# Side-chain substitutions in a minibinder against a Flavobacterium WGR domain-containing protein

The target was a WGR domain-containing protein from Flavobacterium.

Target sequence: MLKLYKLTDNQLHYWETWNKDQKTAIVHWGIVGQRGQDKEVKDGLFSNFRKTVQKEINKKLKDGYTEFNEDKLFFLEIEYKIEGFGTEQDLDKRHRLESKLDGILGWTGLGHTDGGSIGSGTMEAGCIVVDFEIAKKVIEVNLKNTEFADYTRIYKIDNQ

Starting minibinder: NRDEKRRKKFYEILPQFIEILKGLGVSDEVIAAAAQMLVETAEATGEFDTDAIEEAYEIIKEAVEKARQ

Predicted starting complex, target first:
């Protein structure tokens, strides 16, 4: 729904909100790379959750939070070795990785997955993130001791 | 950039797809039709989807294997 960021003392903070259902919103915030905290915002007797969330949005904007500049986003890939075109098992593994990465990146305010590719001896899971170095470290920690630990590299793609 | 890299990889593996299908005994007509469909879809959508090439290969490979019993 909406994601806002603020750089404070060399730490990137995030604040985001989305609707859980027709009567409830989630507000989630923290320091990029950390799970942070979340709360539910519900209809009250004389208020609706949409107005309550809008007031919080306005307060965050006044506090210097903004939407992230698309020109400053990082595109990264997590690369795996495969044979030739890969197999159905390789594709399935990459799709499971993409699902796991969406959870990891979403709950740490880092970003989300952005497709992938397969063939010519490798496959790649793509991600869009607000900070490359933080994302790389968070990904490495969360993939360690999993079936996804066998990546060959995690690297930036130029933004041209 | 990311989009250019994915387009490049798509066109890099397309000849490999053609050669492998020839090795399986697939006719030149069927191979040309499959390759053309992949290229036309990618160019029309702007999505250079290497998953689509791999999936097409698997479908055609299974069809050939089923025909041979």
């Amino acid at each position: 729904m909406l994601k806002l960021y603020k750089l404070t003392d060399n730490q990137l903070h995030y604040w985001e909100t989305w609707n859980k259902d027709q009567k409830t919103a989630i507000v989630h915030w923290g320091i990029v790379g950390q799970r942070g905290q979340d709360k539910e915002v519900k209809d009250g007797l004389f208020s609706n959750f949409r107005k309550t969330v809008q007031k919080e949005i306005n307060k965050k904007l006044k506090d210097g939070y903004t939407e992230f500049n698309e020109d400053k986003l990082f595109f990264l890939e997590i690369e795996y070795k495969i044979e030739g075109f890969g197999t159905e098992q390789d594709l399935d593994k990459r799709h499971r990785l993409e699902s796991k990465l969406d959870g990891i990146l979403g709950w740490t305010g880092l970003g989300h997955t952005d497709g992938g590719s397969i063939g010519s001896g490798t496959m790649e899971a793509g991600c869009i993130v607000v900070d490359f170095e933080i994302a790389k470290k968070v990904i490495e920690v969360n993939l360690k001791n999993t079936e996804f630990a066998d990546y060959t590299r995690i690297y930036k793609i130029d933004n041209q | 950039n990311r989009d250019e890299k994915r387009r490049k990889k798509f066109y890099e593996i397309l000849p490999q797809f053609i050669e492998i299908l020839k090795g399986l005994g697939v006719s030149d007509e069927v191979i040309a039709a499959a390759a053309q469909m992949l290229v036309e879809t990618a160019e029309a959508t702007g999505e250079f989807d290497t998953d689509a090439i791999e999936e097409a290969y698997e479908i055609i490979k299974e069809a050939v294997e089923k025909a041979r019993q």

All structures and effects on binding were computed rather than measured, and these predictions may be mistaken.

## 1. Arg6His/Thr50Ile

With the starting design as template, Arg6His/Thr50Ile caused a large predicted loss. Binder Arg6, on helix 1, had formed salt bridges with target Glu77 and Asp114, while Thr50, on helix 3, had hydrogen-bonded to the backbone of target Ile118. The mutant could not be placed reliably, but histidine is shorter than arginine and mostly neutral, and isoleucine lacks threonine's hydroxyl.

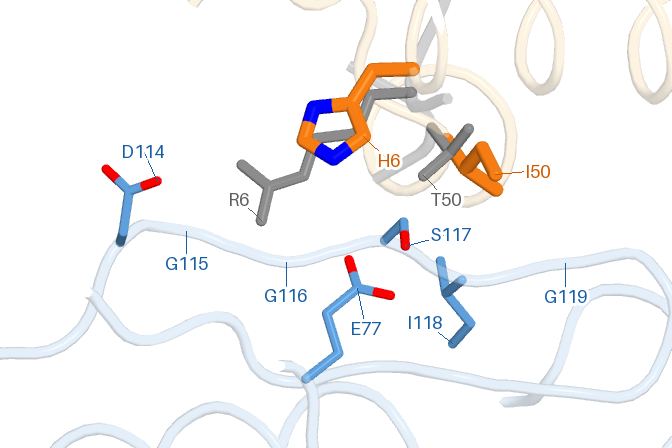
Arg6His/Thr50Ile laid onto the template's pose, with old side chains gray, new ones orange, and target residues, including Glu77, Asp114 and Ile118, blue. Dashes in these pictures mark polar contacts in a single prediction; the discussion ignores those that don't recur across predictions.

## 2. Arg6Gln/Glu12Asp

Predicted affinity decreased sharply with Arg6Gln/Glu12Asp, and no dependable complex emerged. Binder Glu12 had only grazed target Ser120. The likelier cause was therefore the neutral glutamine, which could not replace arginine's charge beside the target's carboxylates.

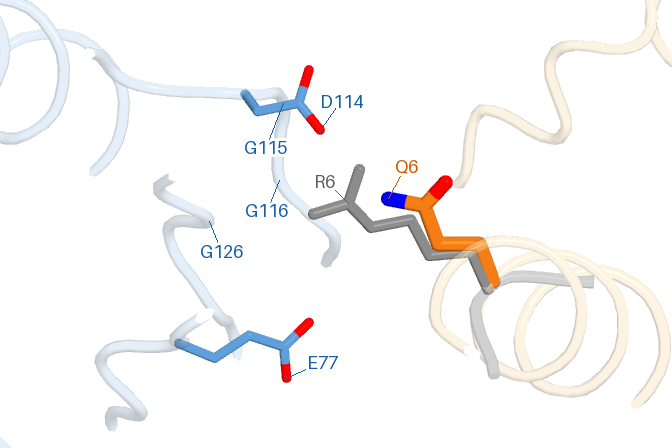
Arg6Gln beside target Glu77 and Asp114.

## 3. Arg6Thr/Ile13Phe

The Arg6Thr/Ile13Phe mutant ranked far lower than the template. Its binding geometry was uncertain, but threonine had neither the reach nor the charge for the salt bridges of binder Arg6. Phenylalanine may also have crowded the target loop at Gly119, where isoleucine had rested.

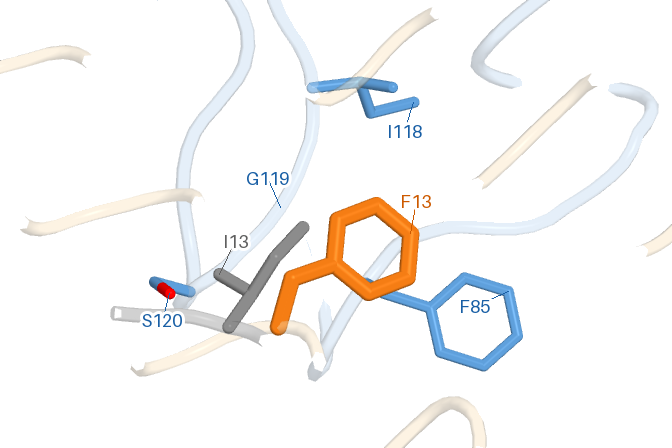
Ile13Phe near target Phe85 and Gly119.

## 4. Phe17Tyr/Ile20Met

The calculation disfavored Phe17Tyr/Ile20Met. Both original binder residues had lain against target Phe85, an aromatic loop residue. An added hydroxyl and a more flexible chain may have suited this nonpolar contact less well, although no trustworthy model showed how.

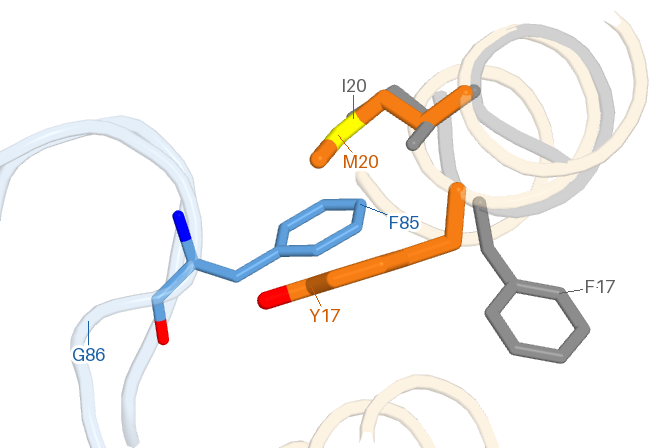
Phe17Tyr/Ile20Met laid onto the template's pose beside target Phe85 and Gly86.

## 5. Lys9Phe/Asp51Pro

Lys9Phe/Asp51Pro was predicted to be very harmful, and left the binder's position unresolved. Binder Lys9 had paired with target Glu124 and hydrogen-bonded to Gly119 and Thr122; binder Asp51 had engaged target Arg94 and His95. Both complementary charges were removed, and proline may also have disturbed helix 3.

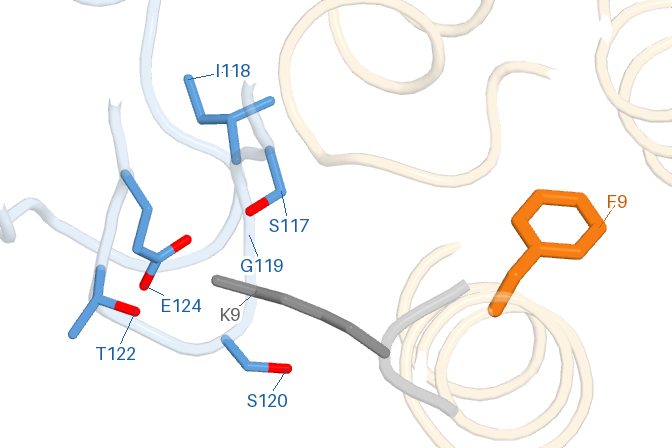
Lys9Phe laid onto the template's pose near target Gly119, Thr122 and Glu124.

## 6. Asn1Ile/Tyr57His

A predicted loss followed Asn1Ile/Tyr57His. Binder Asn1 had only brushed the target's C-terminal tail, whereas binder Tyr57 had leaned on target Phe85. The smaller, more polar histidine perhaps covered that ring less well, but the modelled complex was too uncertain to tell.

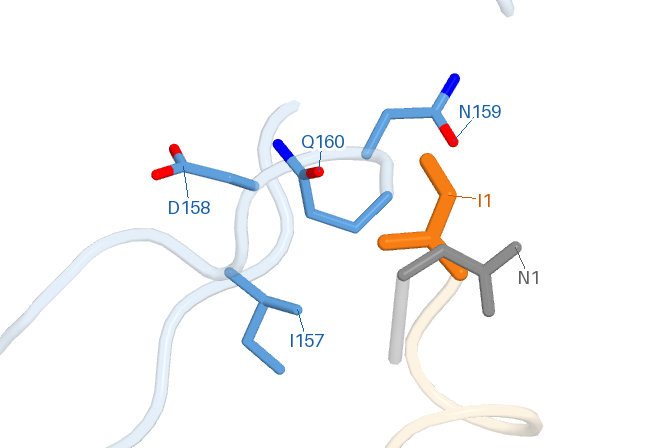
Asn1Ile beside target residues Ile157 to Gln160.

## 7. Glu12Leu/Gln16Phe

Glu12Leu/Gln16Phe was strongly disfavored by the calculation. Binder Gln16 had hydrogen-bonded to target Ser120, with binder Glu12 at the edge of contact. No convincing arrangement was found for the mutant, whose hydrophobic replacements plausibly left the serine without a polar partner.

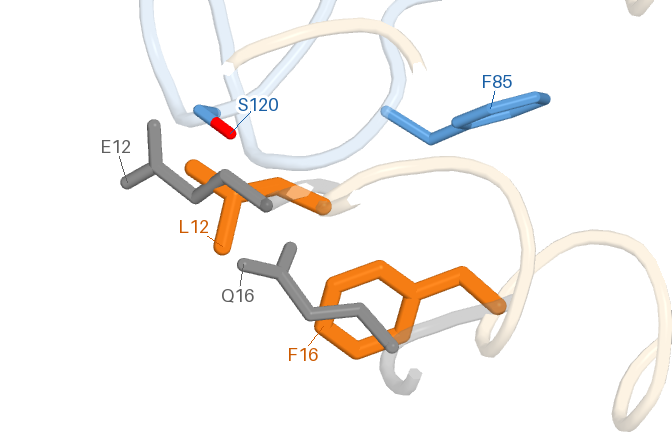
Glu12Leu/Gln16Phe near target Phe85 and Ser120.

## 8. Arg6Phe/Phe17Tyr

With Arg6Phe/Phe17Tyr, predicted affinity fell steeply and the binding mode was undefined. Phenylalanine could not form arginine's salt bridges to target Glu77 and Asp114. The tyrosine, replacing a partner of target Phe85, had also appeared in mutant 4, but neither pairing isolated its effect.

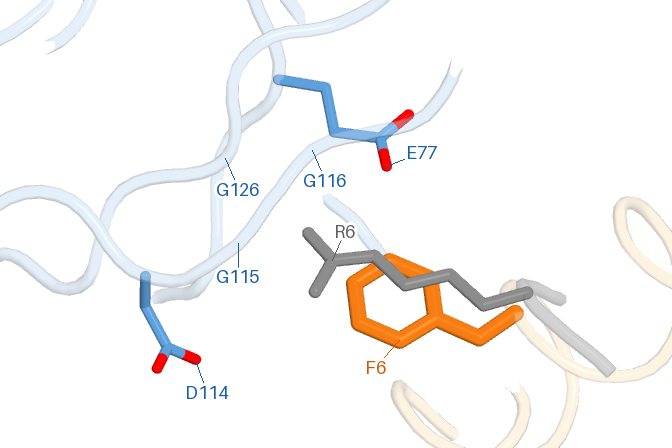
Arg6Phe beside target Glu77 and Asp114.

## 9. Asn1Tyr/Phe17Leu

Asn1Tyr/Phe17Leu ranked lower than the template. Leucine kept binder position 17 hydrophobic but removed the ring that had met target Phe85, while tyrosine added bulk near the target's tail. Without a reliable structure, a preference for aromatic contact remained only one possible explanation.

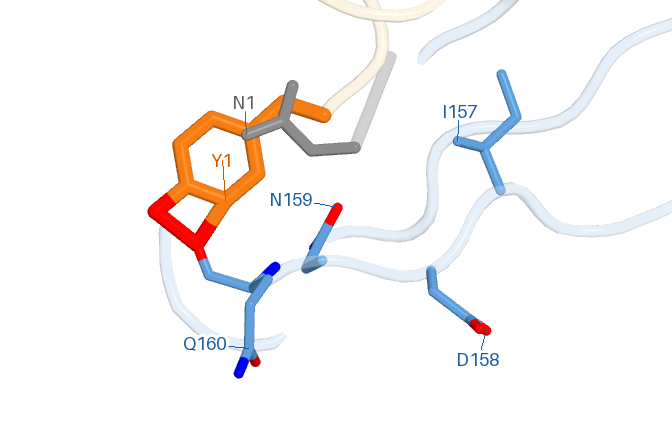
Asn1Tyr beside target residues Ile157 to Gln160.

## 10. Arg6Lys/Asp51Glu

Arg6Lys/Asp51Glu produced a large predicted loss, and the starting design remained the template. Both charges were preserved, yet the mutant found no well-defined position. The salt bridges to target Glu77 and Asp114, or to target Arg94, probably depended on side-chain length and shape as well as charge.

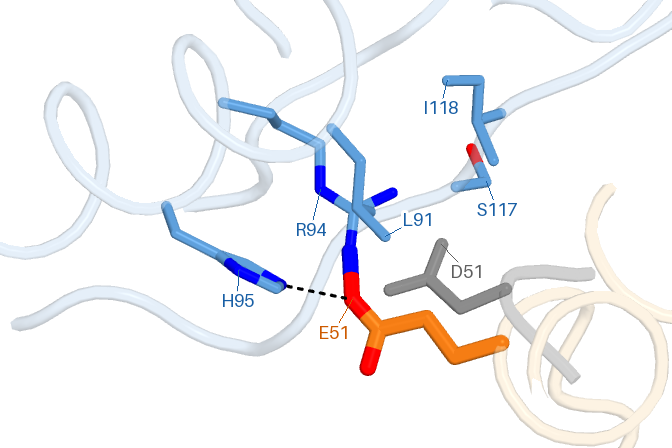
Asp51Glu near target Leu91, Arg94 and His95.

## 11. Asn1Ser/Ile13Val

Predicted affinity increased greatly with Asn1Ser/Ile13Val, and this mutant became the template. Where asparagine had hardly met the tail, binder Ser1 made a main-chain hydrogen bond to the backbone of target Gln160. Binder Val13 kept the contact with target Gly119 and added Phe85, while binder Arg6 settled against target Gly116. The smaller valine may have let helix 1 sit closer, although either substitution could have supplied the gain.

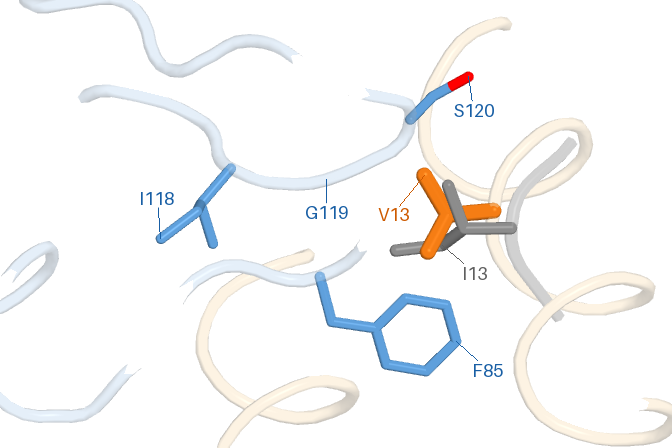
Ile13Val near target Phe85 and Gly119.

## 12. Asp51Tyr/Glu54His

The calculation strongly favored Asp51Tyr/Glu54His, and both substitutions were carried forward. Binder Tyr51 stayed against target Leu91 but lacked aspartate's salt bridge to Arg94. Binder Glu54 had contacted only target Phe85; histidine hydrogen-bonded to that residue's backbone and nestled among target Phe85, Gly86, Leu91 and Ile118. A compact, polar ring probably suited this largely nonpolar recess better than a carboxylate, perhaps outweighing the lost ion pair.

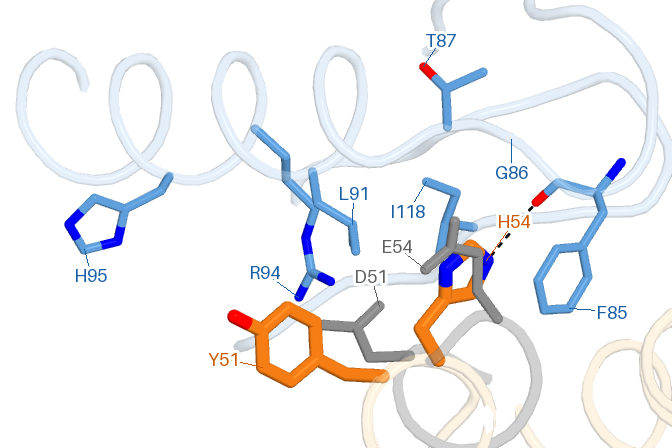
Asp51Tyr/Glu54His with target Phe85, Leu91, Arg94 and Ile118.

## 13. Asp3Arg/His54Phe

Asp3Arg/His54Phe ranked far below the new template. Binder position 3 made no persistent target contact in either form, which pointed to position 54. Phenylalanine still met target Phe85 and Leu91, but lost the backbone hydrogen bond and exchanged Gly86 and Ile118 for Thr87 and Glu88. Binder Thr50 also lost its packing against target Ile118. An aromatic ring alone was apparently insufficient.

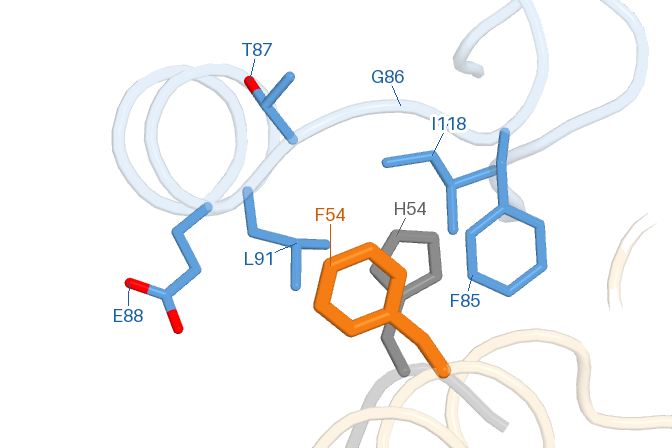
His54Phe among target Phe85, Thr87, Glu88 and Leu91.

## 14. Tyr51Asp/Glu58Lys

Tyr51Asp/Glu58Lys gave a predicted gain and became the template. The restored binder Asp51 traded contact with target Leu91 for a salt bridge to Arg94 and a hydrogen bond to His95. Binder Glu58 had held a negative charge near target Glu88; lysine lay against that residue and presumably relieved the repulsion, without forming a salt bridge. Both substitutions improved the charge match, and their shares could not be separated.

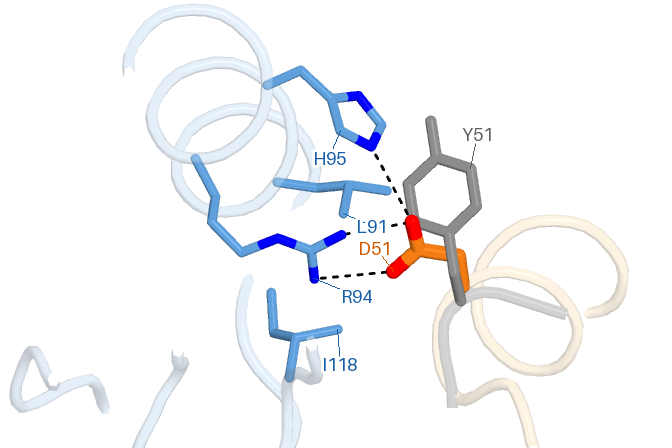
Tyr51Asp near target Leu91, Arg94 and His95.

## 15. Lys5Glu/Lys9Arg

Lys5Glu/Lys9Arg was predicted to be harmful. Binder Lys5 had formed a salt bridge with target Glu77 and a hydrogen bond with Tyr155, whereas glutamate merely skimmed Ile157. Binder Arg9 kept lysine's polar links to target Gly119, Thr122 and Glu124, although its packing shifted to Ser117. The charge reversal therefore seemed the more costly change.

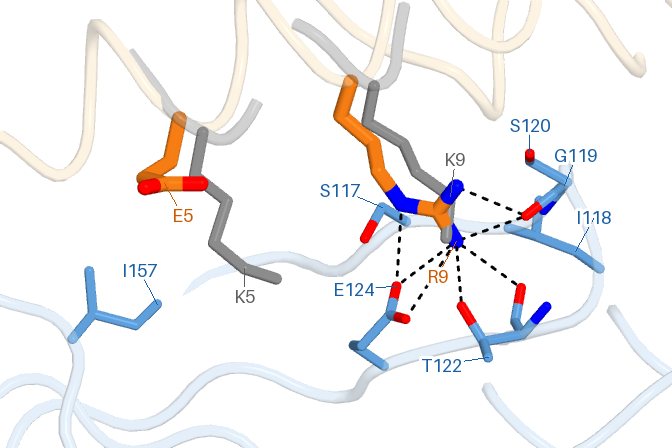
Lys5Glu/Lys9Arg with target Ser117, Thr122, Glu124 and Ile157.

## 16. Lys5Asp/Arg6His

Predicted affinity decreased with Lys5Asp/Arg6His. Both binder positions lost their salt bridges to target Glu77, keeping only marginal contacts. Elsewhere, binder Arg2 gained a hydrogen bond to the backbone of target Asp114, and binder Lys61 paired with target Glu88, but these apparently did not compensate.

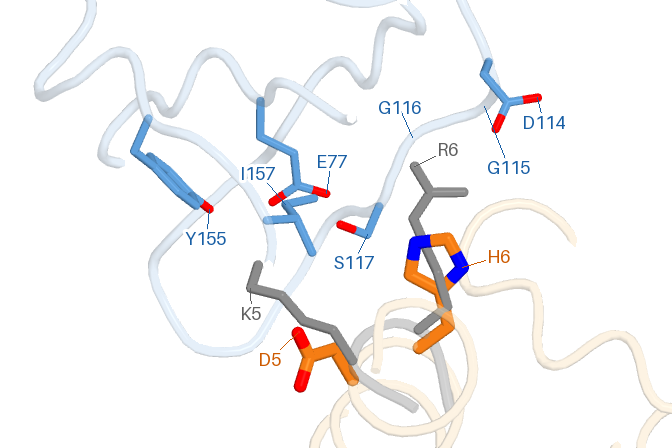
Lys5Asp/Arg6His near target Glu77, Asp114 and Tyr155.

## 17. Ser1Leu/Lys9Tyr

A large predicted loss accompanied Ser1Leu/Lys9Tyr. Binder Leu1 touched target Ile157 in place of the backbone bond to Gln160. Binder Tyr9 held no lasting contact, giving up lysine's network with target Ile118, Gly119, Thr122 and Glu124. Binder Lys5 and Arg6 lost contacts too, suggesting that the disturbance spread along helix 1.

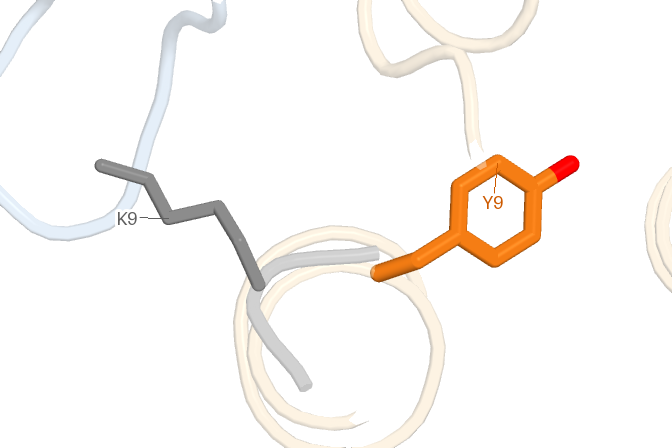
Lys9Tyr with the template laid onto the mutant's pose, and no target residue near enough to draw.

## 18. Arg6Gln/Asp51Tyr

Arg6Gln/Asp51Tyr ranked lower and was not retained. Binder Gln6 lost arginine's salt bridge to target Glu77 and its hydrogen bond to the Asp114 backbone. Binder Tyr51 replaced aspartate's ion pair with broad packing and hydrogen bonds to target Arg94 and the backbones of Ser117 and Glu124. These richer contacts seemingly could not make up for the missing charges.

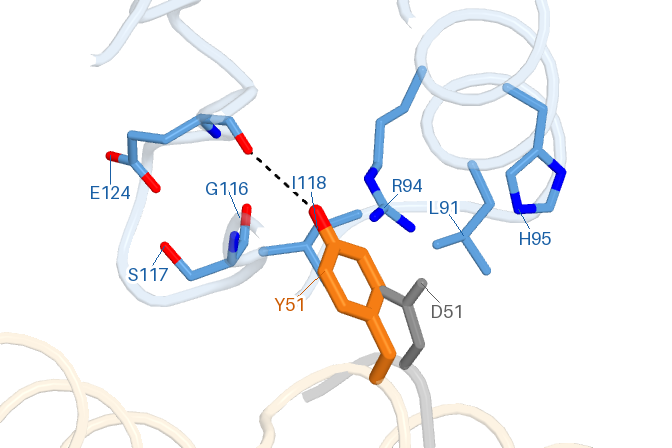
Asp51Tyr among target Leu91, Arg94, Ser117 and Glu124.

## What the predictions favored

The best design was mutant 14, which ranked far above the starting design and differed from it by Asn1Ser/Ile13Val/Glu54His/Glu58Lys.

Final sequence: SRDEKRRKKFYEVLPQFIEILKGLGVSDEVIAAAAQMLVETAEATGEFDTDAIHEAYKIIKEAVEKARQ

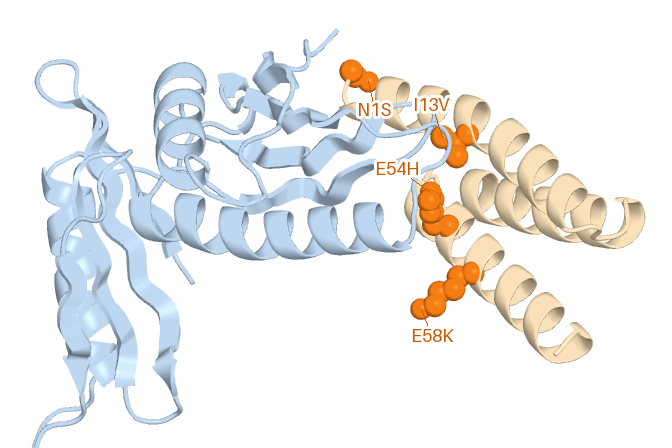
The final complex, with the target pale blue, the binder pale orange, and side chains that differ from the start as orange spheres.

Because substitutions came in pairs, preferences at single positions remained inferences. On helix 1, the predictions favored long, positive side chains facing the target's acidic strands: binder Arg2 at target Asp114, Lys5 and Arg6 at target Glu77, and Lys9 at target Glu124. Every mutant lacking Arg6 ranked lower, even the one with lysine. The best design also had a small Ser1 beside the target's tail and a polar Gln16 at target Ser120.

Around target Phe85, the calculation favored a largely nonpolar enclosure of binder Val13, Phe17, Ile20, Ile53 and Tyr57, with His54 supplying both a ring and a hydrogen bond. Elsewhere on helix 3, it favored binder Thr50 against target Ile118, a short acidic Asp51 facing target Arg94 and His95, and a basic Lys58 beside target Glu88.

The features to avoid, judging by the disfavored mutants, were acidic residues at binder position 5, aromatic residues at 9, 13 or 16, replacements for Phe17, and a ring unable to hydrogen-bond at 54.